The target is nucleoid-associated protein OG900_12035, from Streptomycetaceae.

Target sequence: MDLDDGLDMDELLARARRVQQDMTRAHEELRAAHVQGTAGGGAVRAAVDGRGELQELVISSAVADPGNAQGLADLIVSAVRDAQRALVAQNEERLRPVLKALKTELGGFAG

Starting minibinder: SPKRRVEDLAALVMKIQRQILEEADSEDSSVPRLLKLLKELIEALEEHQEAVAAYREYLKANGGIDPPD

The predicted pose of the binder on its target:
Amino acid sequence: MDLDDGLDMDELLARARRVQQDMTRAHEELRAAHVQGTAGGGAVRAAVDGRGELQELVISSAVADPGNAQGLADLIVSAVRDAQRALVAQNEERLRPVLKALKTELGGFAG
Amino acid sequence: SPKRRVEDLAALVMKIQRQILEEADSEDSSVPRLLKLLKELIEALEEHQEAVAAYREYLKANGGIDPPD
């Protein structure tokens, strides 16, 4: 067995710990997300949490027409879907640098 | 043997590292899976570090002679 085989296991451990800390922080931020979406030019606004679950819904009186309940329902669905799309985009942006760092820090040791 | 344990842990480290890189390149990559694999990698590296220390103590006690399997 060659303990000096060109792979510095102590350095790899330090890098793995740093990557784990960064990934854990990113995961916690994703879980704590509160992301908004809109429909009808802003007449309906929805907010979802990090799991994509609806937390808030704000409806302008201008679209709260009892004669057109289906139109309002459609706007609500659209606003929630817009918030969920924004959540996905935000998650990808937050994770991109962490995944890049993971590949950089660990990729050189894998060869 | 102490030497064999060091070698086995080094191989395990390399295997887990490869799994992490493959998961990170996947279109379906999962943060929970990456965190689990990172935890496993760190544990394997800590065990390797301890195994190296134990092997060095064993060699010192045996006059620097590497024992047979």
């Amino acid at each position: 067995m060659d303990l000096d085989d060109g792979l510095d296991m102590d350095e790899l451990l330090a890098r793995a710990r740093r990557v784990q800390q960064d990934m854990t922080r990113a995961h916690e931020e994703l879980r704590a997300a509160h992301v908004q979406g809109t429909a009808g030019g802003g007449a309906v606004r929805a907010a979802v949490d990090g799991r994509g679950e609806l937390q808030e819904l704000v409806i302008s009186s201008a679209v709260a027409d009892p004669g057109n309940a289906q139109g309002l329902a459609d706007l609500i669905v659209s606003a929630v879907r817009d918030a969920q799309r924004a959540l996905v985009a935000q998650n990808e942006e937050r994770l991109r640098p962490v995944l890049k760092a993971l590949k950089t820090e660990l990729g050189g040791f894998a060869g | 043997s102490p030497k064999r344990r060091v070698e086995d842990l080094a191989a395990l480290v390399m295997k887990i590292q490869r799994q992490i890189l493959e998961e990170a390149d996947s279109e379906d990559s999962s943060v929970p899976r990456l965190l689990k694999l990172l935890k496993e990698l760190i544990e394997a590296l800590e065990e390797h570090q301890e195994a190296v220390a134990a092997y060095r103590e064993y060699l010192k006690a045996n006059g620097g002679i590497d024992p047979p399997d």

All the structures and outcomes here are computed predictions of the binding interface, not measurements.

## Mutant 1: Ile20 and Val31

Problem: Binder Ile20 packs against target Leu102 and Leu106, and binder Val31 against target Met23, His27 and Leu95. What happens when both become Tyr?

Solution: The pair is expected to hurt badly, and no reliable pose emerges. The rings may be too bulky, though either could be responsible. The starting design remains the baseline.

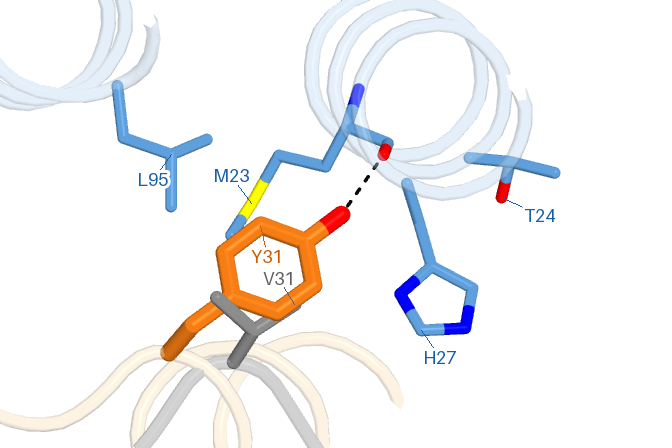
Val31 to Tyr, with the old side chain gray, the new one orange, and target Met23, Thr24, His27 and Leu95 blue. Only one of the repeated predictions is pictured each time, with dashes for its possible hydrogen bonds; only those that persist from model to model count as bonds in the text.

## Mutant 2: Leu34

Problem: In the binder's second helix, Leu34 only grazes target Met23, Leu99 and Leu102. How does Leu34 to Phe fare?

Solution: This swap is expected to help, and the mutant becomes the baseline. Phe34 packs against all three residues. A stiff, nonpolar side chain may sit more steadily on this greasy patch.

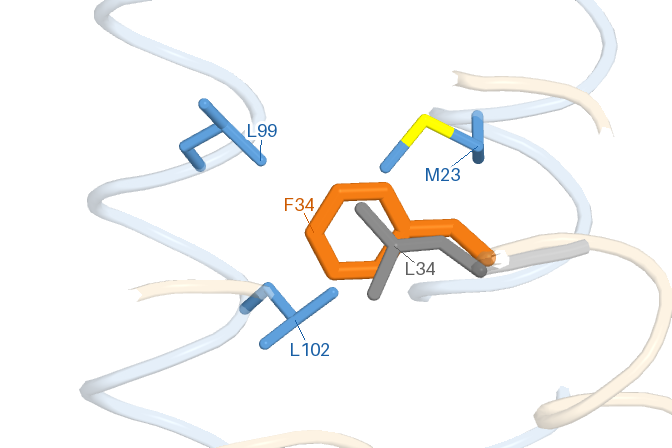
Leu34 to Phe, beside target Met23, Leu99 and Leu102.

## Mutant 3: Val31 and Tyr55

Problem: Binder Val31 rests on target Met23, His27 and Leu95, and binder Tyr55 on target Met1. What comes of Val31 to His with Tyr55 to Met?

Solution: Expect this to hurt greatly, with no dependable pose, so the baseline stays. A ring at position 31 is again a suspect, but again it has a companion swap.

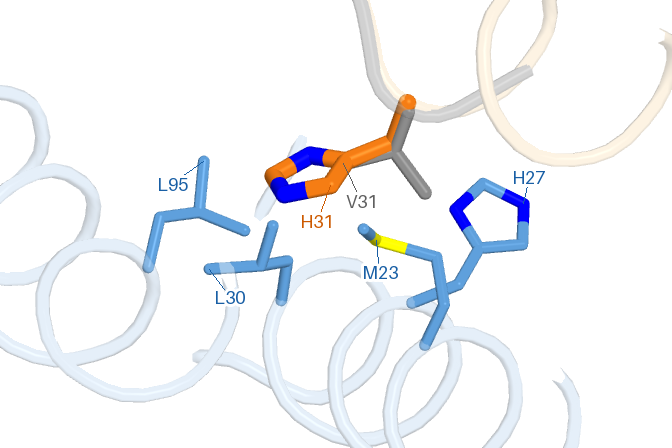
Val31 to His, laid onto the baseline pose near target Met23, His27, Leu30 and Leu95.

## Mutant 4: Gln17 and Val31

Problem: In the binder's first helix, Gln17 touches target Leu12, Phe109 and Ala110 and hydrogen-bonds to the Leu106 backbone. Binder Val31 meets target Met23, His27 and Leu95. What if both become Ala?

Solution: Little change is expected, and the baseline stands. Ala17 merely brushes target Ala110, while Ala31 keeps Met23 and His27. Neither original side chain seems essential.

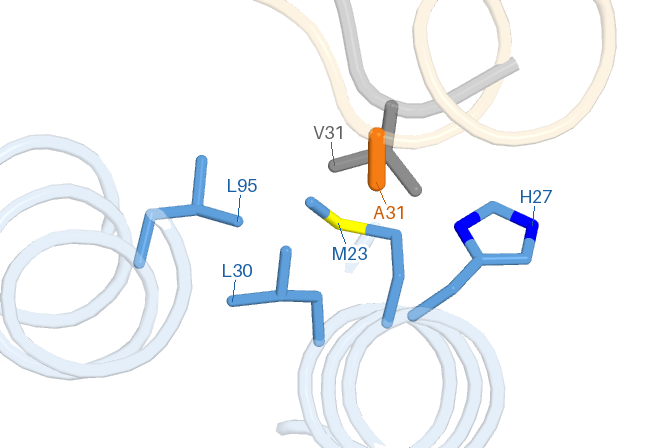
Val31 to Ala, beside target Met23, His27, Leu30 and Leu95.

## Mutant 5: Gln17

Problem: Binder Gln17 has its hydrogen bond to target Leu106 and its contacts with Leu12, Phe109 and Ala110. What does Gln17 to Tyr do?

Solution: The prediction is about even, so Gln stays. Tyr17 packs on all four residues and hydrogen-bonds to the backbones of Leu106, Phe109 and Ala110. Losses elsewhere may offset this: binder Ile20 leaves target Leu106, and binder Val6 leaves target Met1.

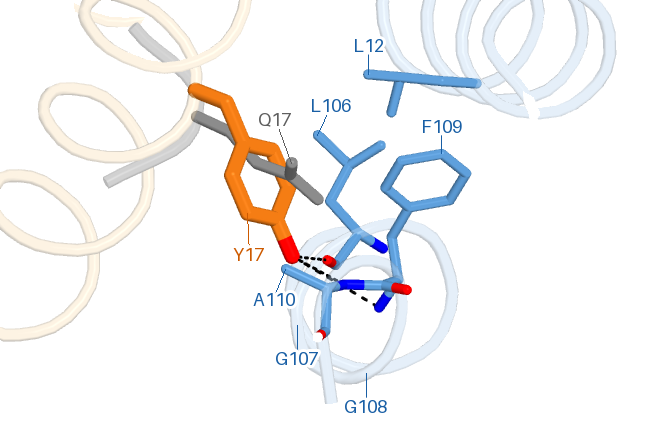
Gln17 to Tyr, beside target Leu12, Leu106, Phe109 and Ala110.

## Mutant 6: Leu38 and Arg56

Problem: Binder Leu38 lies against target Val19, Gln20 and Met23, while binder Arg56 hardly reaches target Leu3. What follows from Leu38 to Ala with Arg56 to Asn?

Solution: Together they are expected to hurt severely and are dropped. Ala38 retains only target Gln20, and Asn56 has no lasting contact. Lost hydrophobic packing is a plausible cause, but the swap at 56 could matter as much.

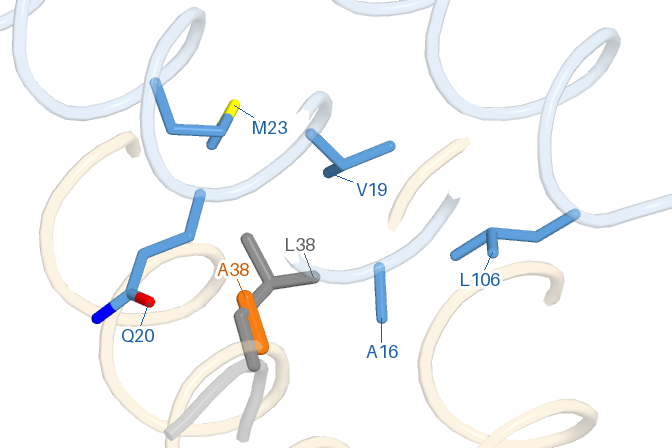
Leu38 to Ala, beside target Val19, Gln20 and Met23.

## Mutant 7: Phe34

Problem: Binder Phe34 covers target Met23, Leu99 and Leu102. What is the effect of Phe34 to Met?

Solution: Met is expected to hurt a great deal, leaving no trustworthy pose, so Phe stays. Hydrophobicity alone appears insufficient, perhaps because Met is so flexible.

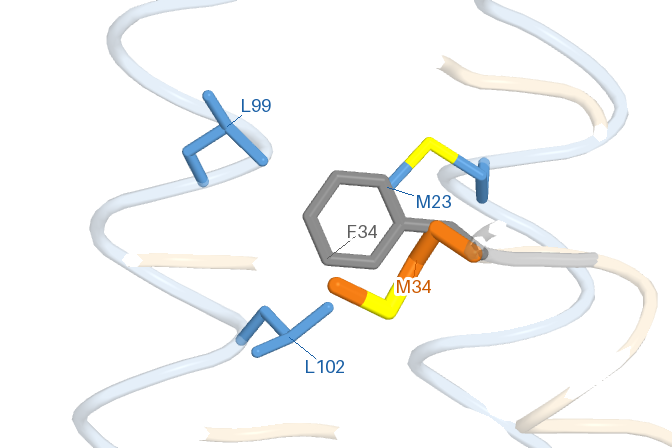
Phe34 to Met, laid onto the baseline pose near target Met23, Leu99 and Leu102.

## Mutant 8: Leu35 and Tyr55

Problem: Binder Leu35 contacts target Met23 and His27, and binder Tyr55 contacts target Met1. How do Leu35 to Val and Tyr55 to Arg fare together?

Solution: No real difference is expected, and the baseline holds. Val35 just skims target Met23, and Arg55 finds no steady partner. The original contacts probably contribute little.

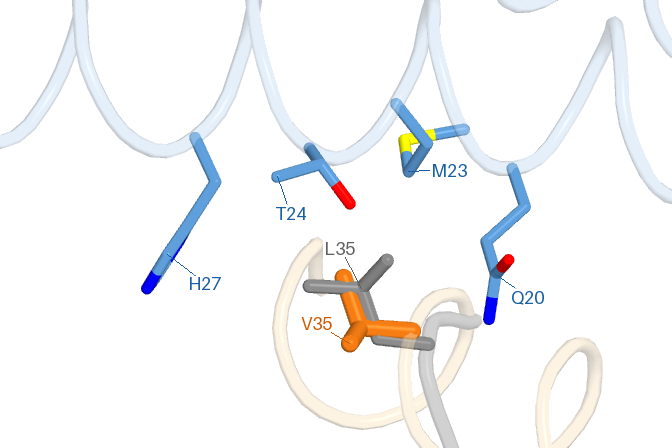
Leu35 to Val, beside target Met23, Thr24 and His27.

## Mutant 9: Leu45

Problem: Binder Leu45 nestles among target Met9, Leu12 and Leu13. What does Leu45 to Phe bring?

Solution: It is expected to hurt heavily and is discarded. The binder adopts a different pose, with Phe45 on target Asn91, Glu92, Leu95 and Leu99. The ring may not fit the original site.

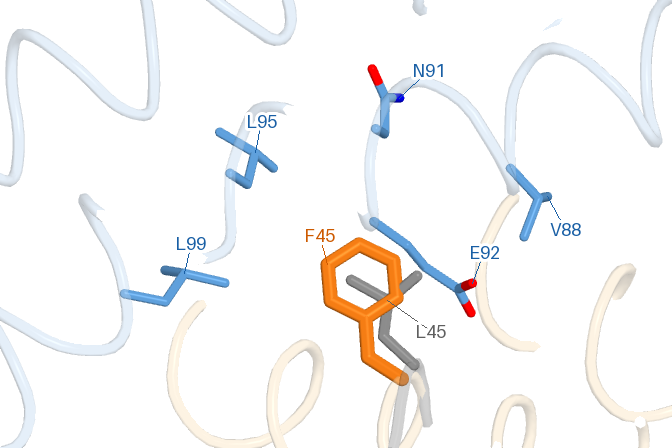
Leu45 to Phe, with the baseline binder laid onto the mutant's pose near target Asn91, Glu92, Leu95 and Leu99.

## Mutant 10: Phe34

Problem: Binder Phe34 spans target Met23, Leu99 and Leu102. What about Phe34 to Ile?

Solution: The two are expected to perform similarly, and Phe is retained. Ile34 packs only on target Met23, so contacts do not explain the tie. Branched Ile, like Phe, may offer a stiffness that Met lacks.

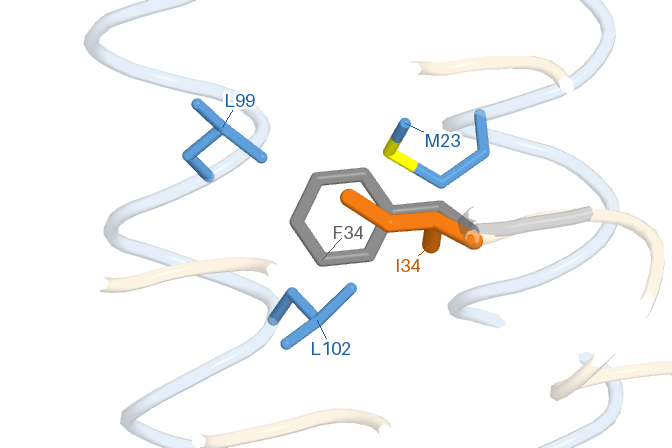
Phe34 to Ile, beside target Met23, Leu99 and Leu102.

## Mutant 11: Gln49

Problem: Binder Gln49 hydrogen-bonds to target Asp10. What happens with Gln49 to Ile?

Solution: This is expected to hurt sharply, so Gln remains. The pose changes, putting Ile49 against target Leu95, Arg96 and Leu99. Ile cannot supply the hydrogen bond, which may help set the binder's orientation.

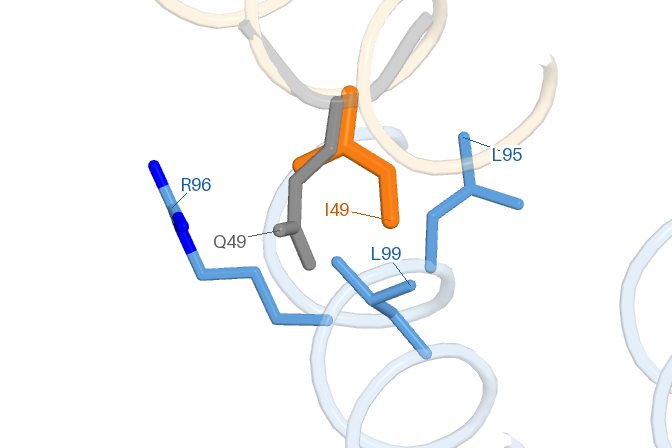
Gln49 to Ile, with the baseline binder laid onto the mutant's pose near target Leu95, Arg96 and Leu99.

## Mutant 12: Ala24

Problem: Binder Ala24, in the first helix, touches target Lys103. How does Ala24 to Asp turn out?

Solution: The swap is expected to be neutral and is not kept. Asp24 makes no stable contact, and binder Asp25 loses its salt bridge to target Lys103. New backbone hydrogen bonds from binder Leu21 and Glu23 to that lysine may compensate.

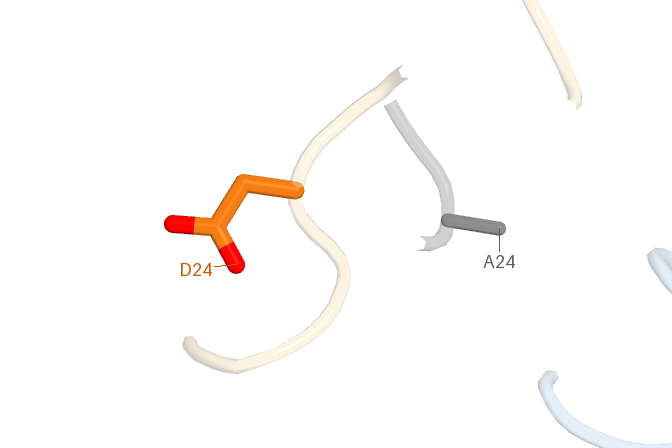
Ala24 to Asp, with the baseline binder laid onto the mutant's pose and no target residue close enough to draw.

## Mutant 13: Gln17 and Leu45

Problem: Binder Gln17 meets target Leu12, Leu106, Phe109 and Ala110, and binder Leu45 meets target Met9, Leu12 and Leu13. What results from Gln17 to Asn with Leu45 to Phe?

Solution: The combination is expected to hurt badly, yields no reliable pose, and is dropped. Phe45 alone has a similar cost, so it could account for the result.

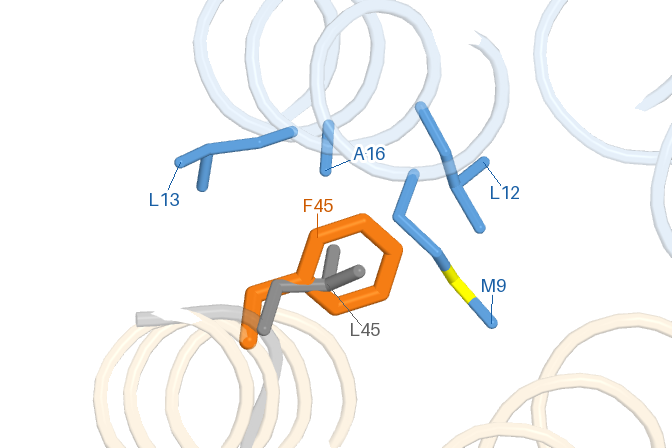
Leu45 to Phe, laid onto the baseline pose near target Met9, Leu12, Leu13 and Ala16.

## Mutant 14: Leu41 and His48

Problem: Binder Leu41 packs on target Ala16, and binder His48 on target Met9. What if both become Arg?

Solution: They are expected to hurt, and the baseline stays. Arg41 keeps target Ala16 and adds a salt bridge to Glu105, but Arg48 scarcely reaches Met9, and binder Val13 loses Met9 too. Charges may disturb this largely nonpolar surface more than the bridge repays.

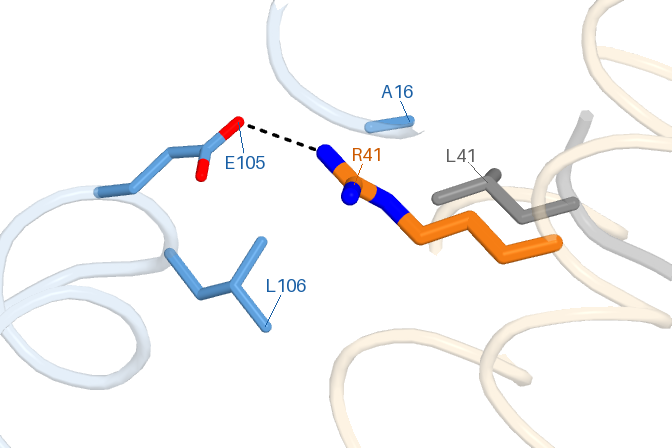
Leu41 to Arg, beside target Ala16, Glu105 and Leu106.

## Mutant 15: Ala24 and Leu41

Problem: Binder Ala24 touches target Lys103, and binder Leu41 touches target Ala16. How do Ala24 to Ser and Leu41 to Arg fare?

Solution: With no convincing pose, this mutant is expected to hurt greatly and is set aside. Since position 24 tolerates Asp, suspicion falls on Arg41, though it is never tested alone.

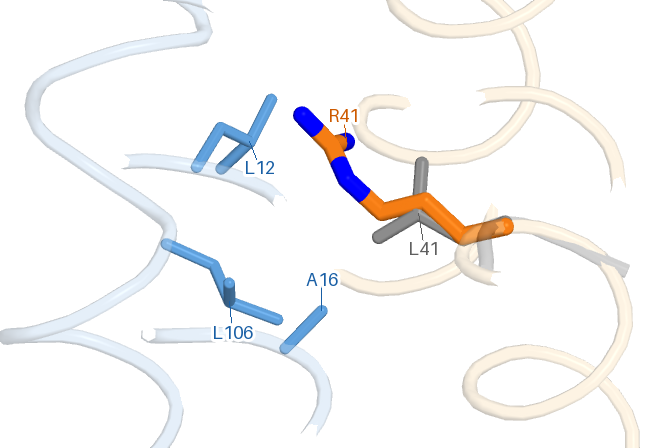
Leu41 to Arg, laid onto the baseline pose near target Leu12, Ala16 and Leu106.

## Mutant 16: Asp25

Problem: Binder Asp25 forms a salt bridge with target Lys103. What does Asp25 to Trp change?

Solution: Hardly anything is expected to change, and Asp stays. Trp25 packs against the same lysine, whose long side chain can apparently take either an acid or a ring as its partner.

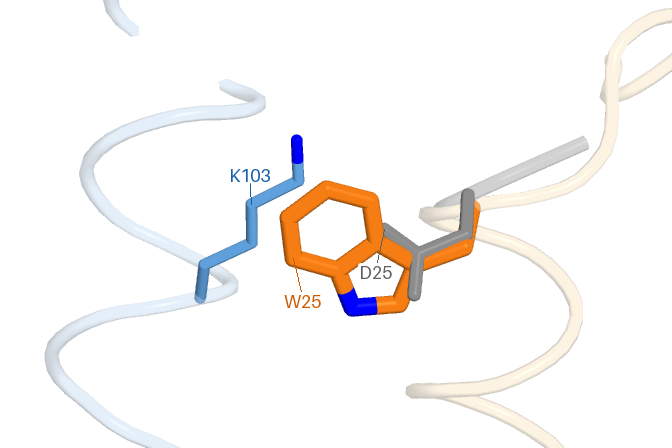
Asp25 to Trp, beside target Lys103.

## Mutant 17: Arg56

Problem: Binder Arg56 makes glancing contact with target Leu3. What follows from Arg56 to Ser?

Solution: Ser is expected to hurt severely, giving no dependable pose, so Arg stays. Such a faint contact does not explain this. It also cautions against blaming Ala38 for mutant 6, which likewise lacks Arg56.

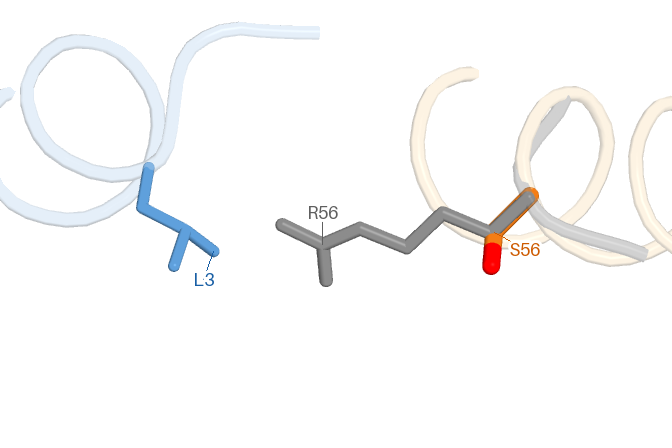
Arg56 to Ser, laid onto the baseline pose near target Leu3.

## Mutant 18: Gln17 and Ser29

Problem: Binder Gln17 contacts target Leu12, Phe109, Ala110 and the Leu106 backbone. Ser29, in the loop between the binder's helices, has no steady partner. What comes of Gln17 to Arg with Ser29 to Tyr?

Solution: This pair is expected to help and becomes the baseline. Arg17 keeps only the hydrogen bond to target Leu106, while Tyr29 packs on target Leu95 and Leu99. Covering those leucines plausibly extends the hydrophobic interface, but neither swap is tested separately.

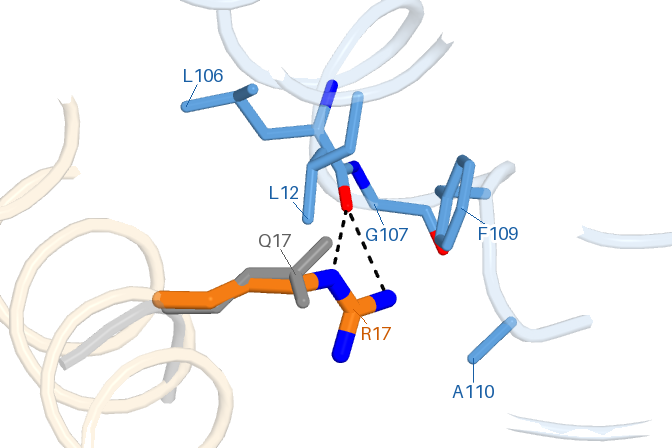
Gln17 to Arg, beside target Leu12, Leu106, Phe109 and Ala110.

## Mutant 19: Glu46

Problem: Binder Glu46 packs on target Leu13 and forms a salt bridge with target Arg17. How does Glu46 to Leu fare?

Solution: The expected effect is negligible, and Glu is kept. Leu46 only brushes both residues, while binder Met14 gains target Leu7. The bridge seems dispensable, or the new contact makes up for it.

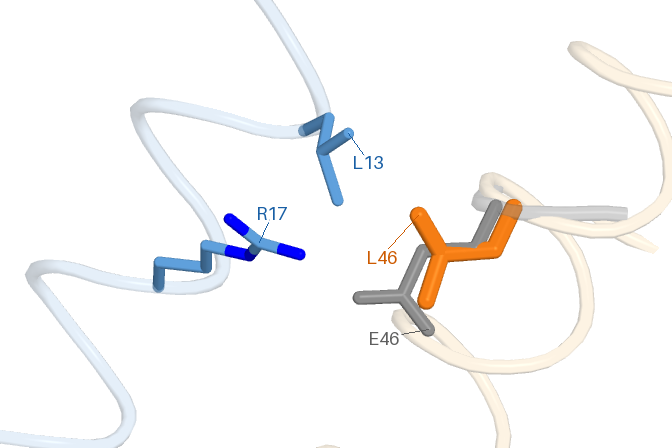
Glu46 to Leu, beside target Leu13 and Arg17.

## What the target wants

The best design is mutant 18, carrying Leu34 to Phe, Gln17 to Arg and Ser29 to Tyr. It has a confidently modelled interface and is predicted to be far better than the start.

Final sequence: SPKRRVEDLAALVMKIRRQILEEADSEDYSVPRFLKLLKELIEALEEHQEAVAAYREYLKANGGIDPPD

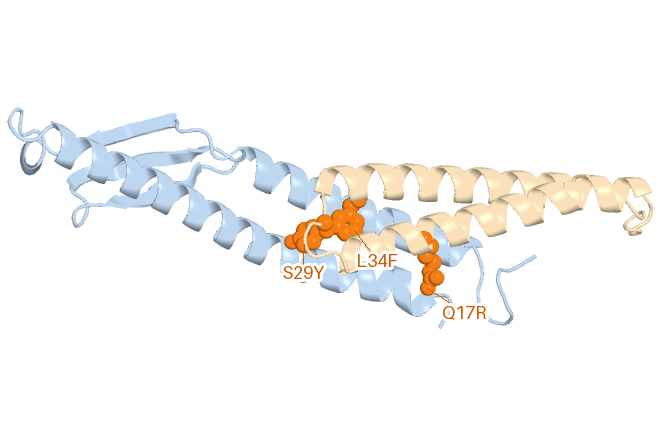
The final complex, with the target pale blue, the binder pale orange and the changed side chains as orange spheres.

The predictions favor a broad hydrophobic face. Binder Ile20 and Leu21 cover target Leu106, while binder Leu38, Leu41, Ile42 and Leu45 follow the target helix from Met9 to Met23. Position 34 favors a stiff nonpolar residue, Phe or Ile, by target Met23. Tyr29 on target Leu95 and Leu99 is favored in combination with binder Arg17.

The predictions also favor keeping a small side chain at binder position 31, Gln49 for target Asp10, and Arg56 for reasons the contacts leave unclear. Binder positions 17, 24, 25, 35, 46 and 55 tolerate some change, and neither salt bridge appears essential.

The single swaps to avoid are Met34, Phe45, Ile49 and Ser56. On the weaker evidence of paired swaps, the predictions also discourage rings at 20 and 31, Ala at 38, and Arg at 41 and 48.